A minibinder against an AAA family ATPase from Eubacteriales

The site on this Eubacteriales AAA family ATPase posed a mixed chemical problem. Its exposed strands needed backbone hydrogen-bond partners and cover for their hydrophobic side chains, while acidic and basic residues lined the margins. A binder had to bury the greasy middle without stranding the charges around it.

Target sequence: MFFTRRINDERYFESKEFKHYMDMFSLDPKRKINTLSKGMKMKYALTLALSHNAELLIMDEPTSGLDPLSRSQLLNVLNDYMENGGKGVLFSTHITSDLDKIADMLIMIHNGRIVFQEEKDFLLDNYRIIKGDKKLLTENIRQLFLNITETAFGFTGVTRHAARVQSYLPDTITERPPIEDIMLANLGGCGK

Starting binder, 63 residues: MSREELRDAIEPALRALFDGDPDVTDEEIEELSDALTERLIELSAGDEPYWLVVRFPPDKRRR

The starting design laid two helices across the site and ran a strand, Tyr50 to Arg55, between the target strands carrying Phe91 and Ile107. Every structure and every shift in binding described here came from computation, not experiment. Each step applied one or more swaps to the best binder so far, called the parent sequence.

Step 1. R55H+P58V ranked level with the parent sequence and was not kept. At the end of the binder's strand, Arg55 had formed salt bridges with target Glu83 and Asp104. Histidine gave these up but hydrogen-bonded to Asp104 and preserved the backbone pairing with target Val89, which may have compensated. Binder position 58 only grazed the target either way.

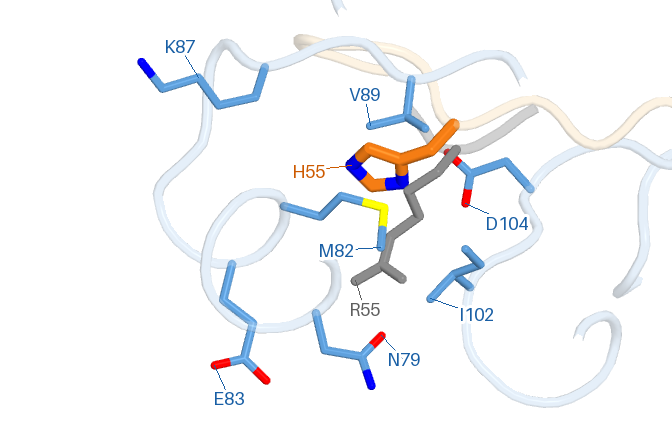
R55H beside target Met82, Glu83 and Asp104, with the old side chain gray, the new one orange and target residues blue. Dashes in these pictures mark polar contacts in a single prediction; the text counts only contacts that most of the models share.

Step 2. E27A+L36V left predicted binding essentially unchanged, so the parent sequence stayed. Both positions lay in the binder's second helix, where 27 had no lasting target contact. The shorter Val36 still reached target Ile58 but no longer Leu90, a contact that appeared dispensable.

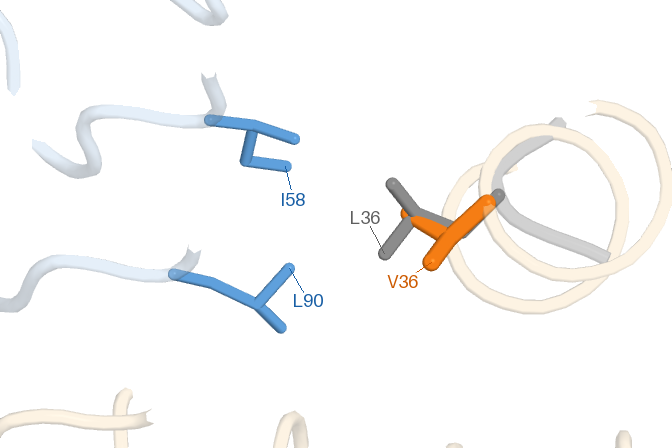
L36V near target Ile58 and Leu90.

Step 3. M1Y+V24D+R55N made no appreciable difference to the ranking and was set aside. Binder Asn55 lost the salt bridges but retained hydrogen bonds to the backbone of target Val89 and Ile102, again suggesting that a small polar residue could serve. In the binder's loops, Tyr1 traded target Arg113 for Asn111, and Asp24 made no stable contact.

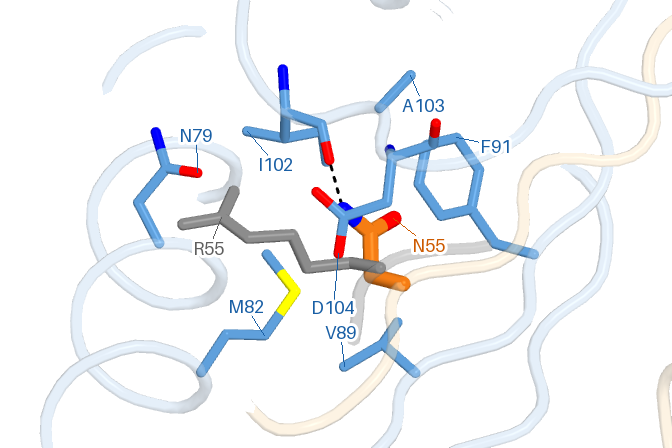
R55N among target Met82, Val89, Ile102 and Ala103.

Step 4. P49V was predicted to boost binding and became the parent sequence. Just ahead of the binder's strand, proline had rested on target Met108 and His110. Valine held both and also reached Met183. Better cover of this hydrophobic patch was a plausible cause, as was valine's preference for an extended backbone.

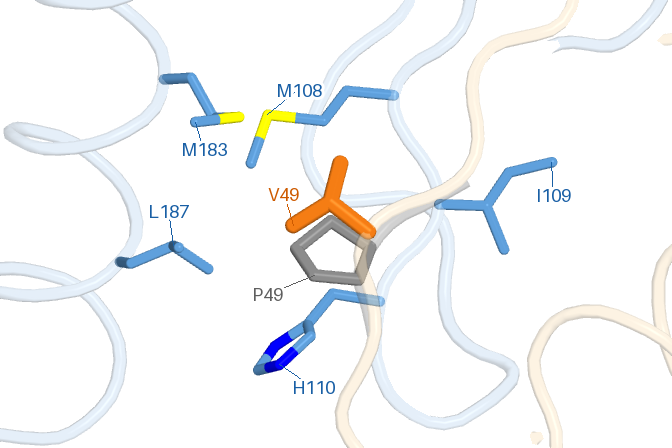
P49V with target Met108, His110 and Met183.

Step 5. A9R+E48L+R55L ranked lower and was dropped. Binder Leu55 nestled against target Leu78, Met82 and Val89 but, unlike histidine or asparagine, could offer no side-chain hydrogen bond near Asp104. That may have been costly, although the companion swaps shared suspicion: binder Arg9 pressed against the hydrophobic target Ile114, while Leu48 remained peripheral.

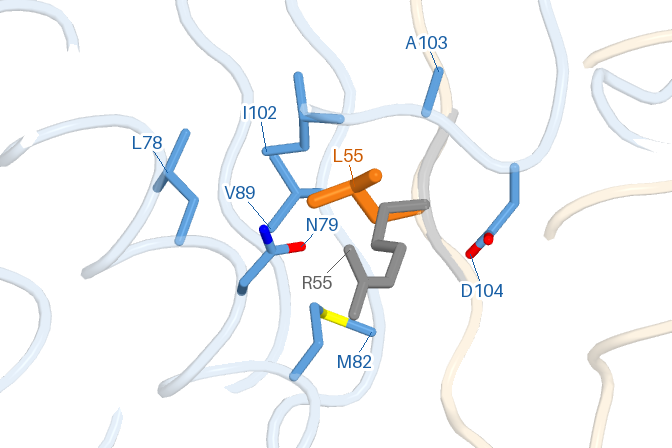
R55L among target Leu78, Met82, Val89 and Asp104.

Step 6. With S2P+D47G, the binder was predicted to bind more tightly, and both swaps were carried forward. Pro2, at the start of the first helix, leaned on target Arg113, which also gained a salt bridge from binder Glu5. Gly47 lost aspartate's side-chain hydrogen bond to target His110 but kept the backbone one. Proline may have steadied the helix and glycine eased the loop, but neither was tested alone.

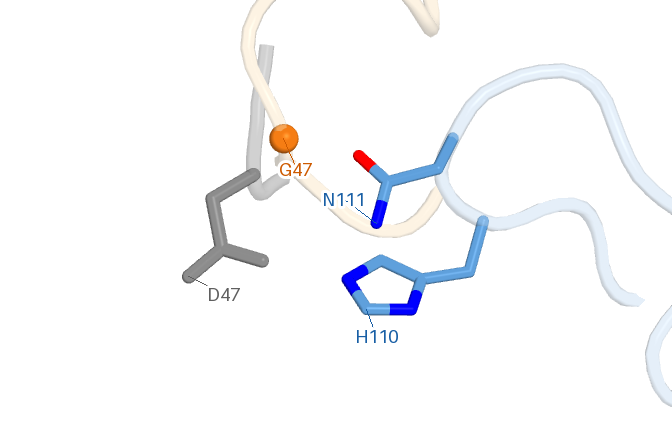
D47G next to target His110 and Asn111.

Step 7. D23K had little effect on predicted binding and was not adopted. In the loop between the binder's first two helices, a backbone hydrogen bond to target Arg5 gave way to a hydrogen bond with target Asn8. The exchange seemed roughly even despite the reversed charge.

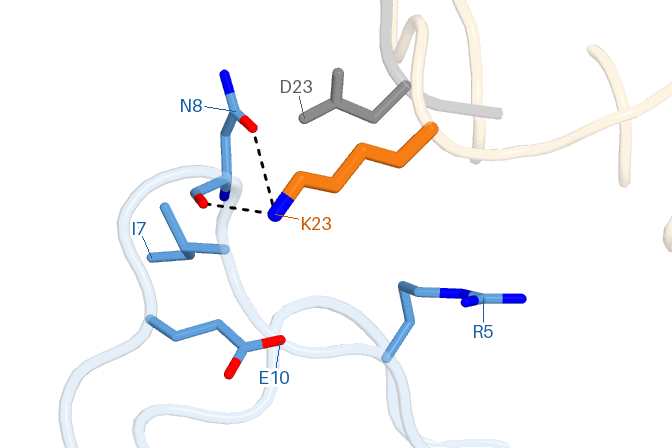
D23K near target Arg5 and Asn8.

Step 8. V24A+Y50R+W51L ranked higher, giving a new parent sequence. On the binder's strand, Arg50 replaced tyrosine's hydrogen bond to target Glu61 with a salt bridge. Trp51 had filled a broad pocket including target Leu99, Leu106 and Phe116, whereas leucine held only Met108 and Met183. Binder Ala24 drew back from target Arg5. The charge pair was an attractive explanation, but the smaller residues could also have relieved crowding.

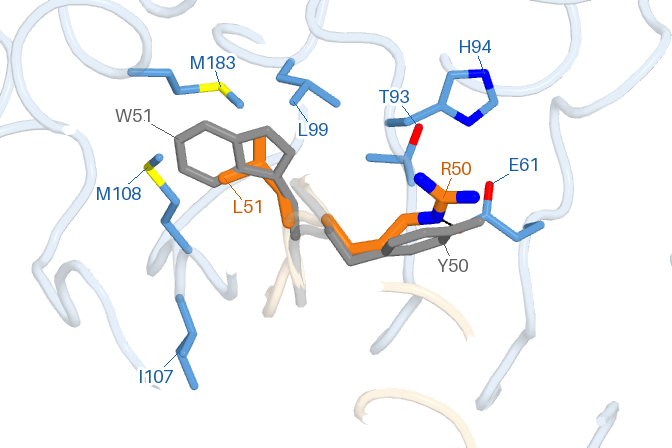
W51L+Y50R with target Glu61, His94, Met108 and Met183.

Step 9. R61N ranked about even with the parent sequence, which was retained. In the binder's last helix, Arg61 had formed a salt bridge with target Asp104, and asparagine made no persistent contact. This outlying pair apparently added little, perhaps because binder Arg55 already engaged the same aspartate.

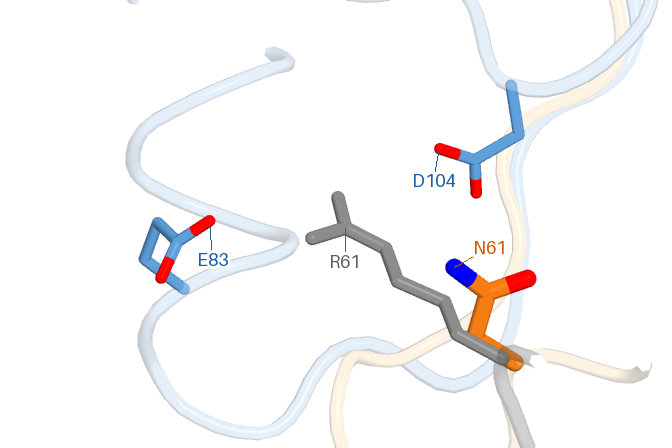
R61N near target Glu83 and Asp104.

Step 10. R55F+P57Q+P58L was predicted to diminish binding sharply and was discarded. Binder Phe55 set a nonpolar ring against target Asp104 and lost arginine's salt bridges and side-chain hydrogen bonds. Binder Gln57 gained a backbone bond with target Lys87 but left Met82, and Leu58 had no lasting contact. Covering an acid without a partner may have hurt, as may removing consecutive prolines that stiffened the chain.

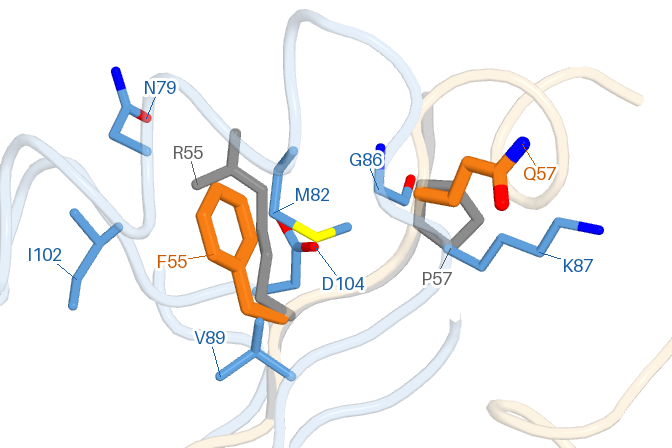
R55F+P57Q beside target Met82, Lys87 and Asp104.

Step 11. L36I+S44T was predicted to bind more tightly and took over as the parent sequence. In the binder's second helix, Ile36 kept target Met1 but lost Leu90. Thr44 sat on target Ile109 and His110 as serine had, retaining the hydrogen bond to Gly112 but not the backbone bond with Asn111. These contacts did not account for the gain.

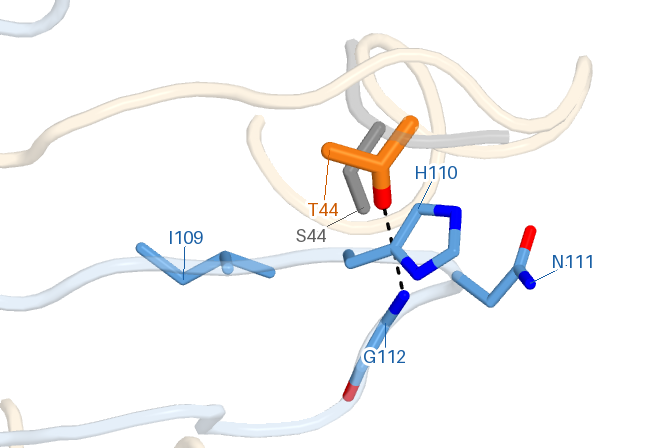
S44T against target Ile109, His110, Asn111 and Gly112.

Step 12. L51M produced no clear change in rank, and leucine stayed. The longer binder side chain reached target Leu99 and Phe116 as well as Met108 and Met183, with backbone pairing to Thr93 intact. Filling more of the pocket evidently brought no net predicted benefit.

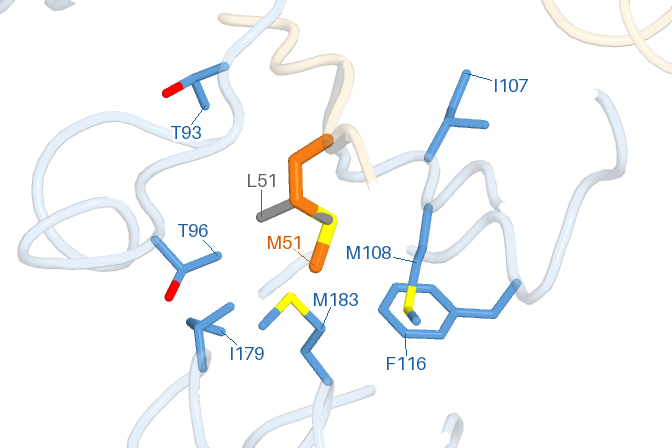
L51M with target Thr93, Met108, Phe116 and Met183.

Step 13. A9Q+R39W+G47Q ranked far lower and went no further. In the binder's second helix, Trp39 spread over target Ile58, Leu90 and Phe91 but abandoned the salt bridge to Asp60. Binder Gln9 pulled away from target Ile114, and Gln47 lost the backbone bond to target Asn111. Leaving Asp60 unpaired beneath a large ring was one likely cost, inseparable here from the others.

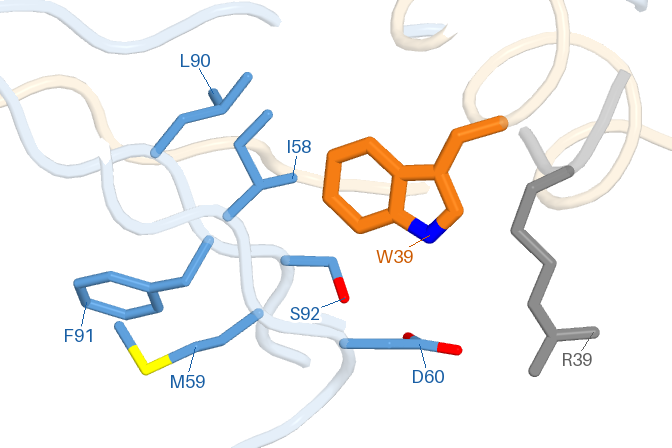
R39W over target Ile58, Asp60, Leu90 and Phe91.

Step 14. A35E+L51M left predicted binding where it was, and the parent sequence stood. Binder Ala35 had merely brushed target Met1, and glutamate found no regular partner. Binder Met51 again extended into the pocket, this time touching target Leu106 too, without any apparent advantage.

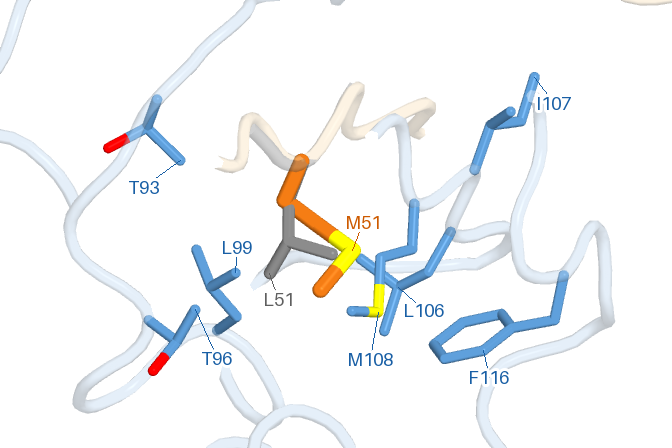
L51M with target Leu99, Leu106, Met108 and Phe116.

Step 15. A24K+R55Y was predicted to bind more weakly and was rejected. Binder Tyr55 kept hydrogen bonds to target Asn79 and the Lys101 backbone but put an uncharged ring against Asp104. Binder Lys24 formed a salt bridge with target Glu55, while binder Phe18, Asp21 and Asp23 all lost hold of target Arg5. Either the ring or the disturbed loop could have been responsible.

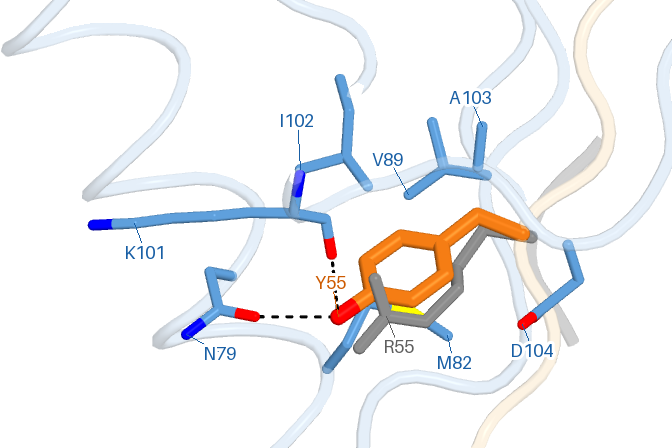
R55Y beside target Asn79, Lys101 and Asp104.

Step 16. D21E+A24R+R50K ranked much lower, so none of its swaps was kept. Binder Lys50 preserved the salt bridge to target Glu61 but lost arginine's packing on Thr93 and His94. Binder Glu21 switched from target Arg5 to Lys87. Binder Arg24 paired with target Glu55 but brought positive charge close to Arg5 and Arg6. As in step 15, a basic residue at 24 accompanied a loosened grip on Arg5, suggesting a shared cause.

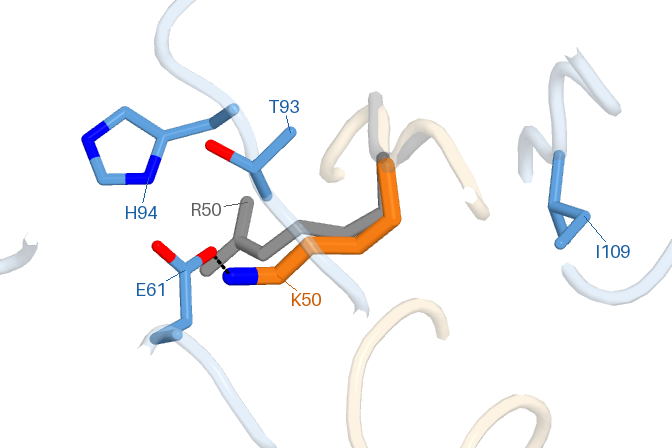
R50K with target Glu61, Thr93 and His94.

Step 17. R39N+L51S was predicted to diminish binding greatly and was not carried forward. Binder Asn39 scarcely reached target Asp60, and the salt bridge disappeared. Binder Ser51 kept its backbone pairing and touched target Leu99, but left Met108 and Met183, which tryptophan, leucine and methionine had all contacted. Either loss, or both, could have explained the drop.

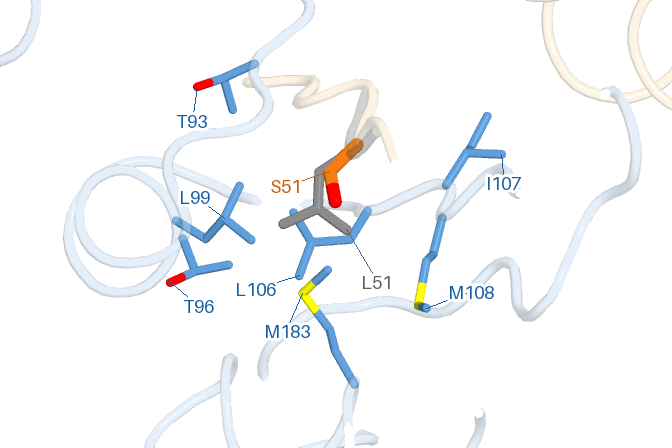
L51S among target Thr93, Leu99, Met108 and Met183.

The best design overall emerged from step 11 and carried S2P+V24A+L36I+S44T+D47G+P49V+Y50R+W51L. It ranked far higher than the starting binder, and its interface was predicted with confidence.

Final sequence: MPREELRDAIEPALRALFDGDPDATDEEIEELSDAITERLIELTAGGEVRLLVVRFPPDKRRR

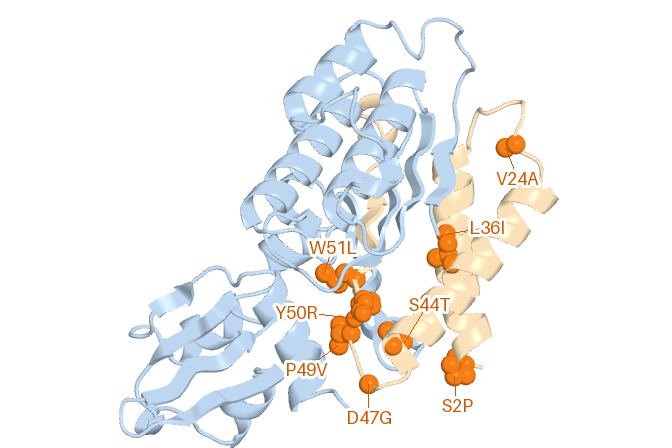
The whole final complex, with the target pale blue, the binder pale orange and side chains that differ from the start as orange spheres.

The predictions favored a binder whose strand, positions 50 to 55, paired along its backbone with the target strands on both sides. Binder Leu52, Val53 and Val54 covered the hydrophobic middle around target Leu90, Phe91 and Ile107, although they were never varied. Near target Met108 and Met183, the preference was for moderate hydrophobic side chains: valine at binder position 49, the only gain traced to a single swap, and leucine or methionine at 51.

At the acidic margins, the higher-ranked designs placed binder Arg39 against target Asp60 and binder Arg50 against target Glu61. Binder position 55, facing target Glu83 and Asp104, suited arginine but tolerated histidine or asparagine. Pro2, Ile36, Thr44 and Gly47 in the binder were worth retaining, though each arrived with a partner swap.

The choices to avoid, all inferred from combined swaps, were leucine or an aromatic such as phenylalanine or tyrosine at binder position 55, loss of arginine at 39, serine at 51, and a basic residue at 24 near target Arg5. Extra hydrophobic contact did not by itself raise predicted binding, and the models favored covering the core while leaving the surrounding charges with polar partners.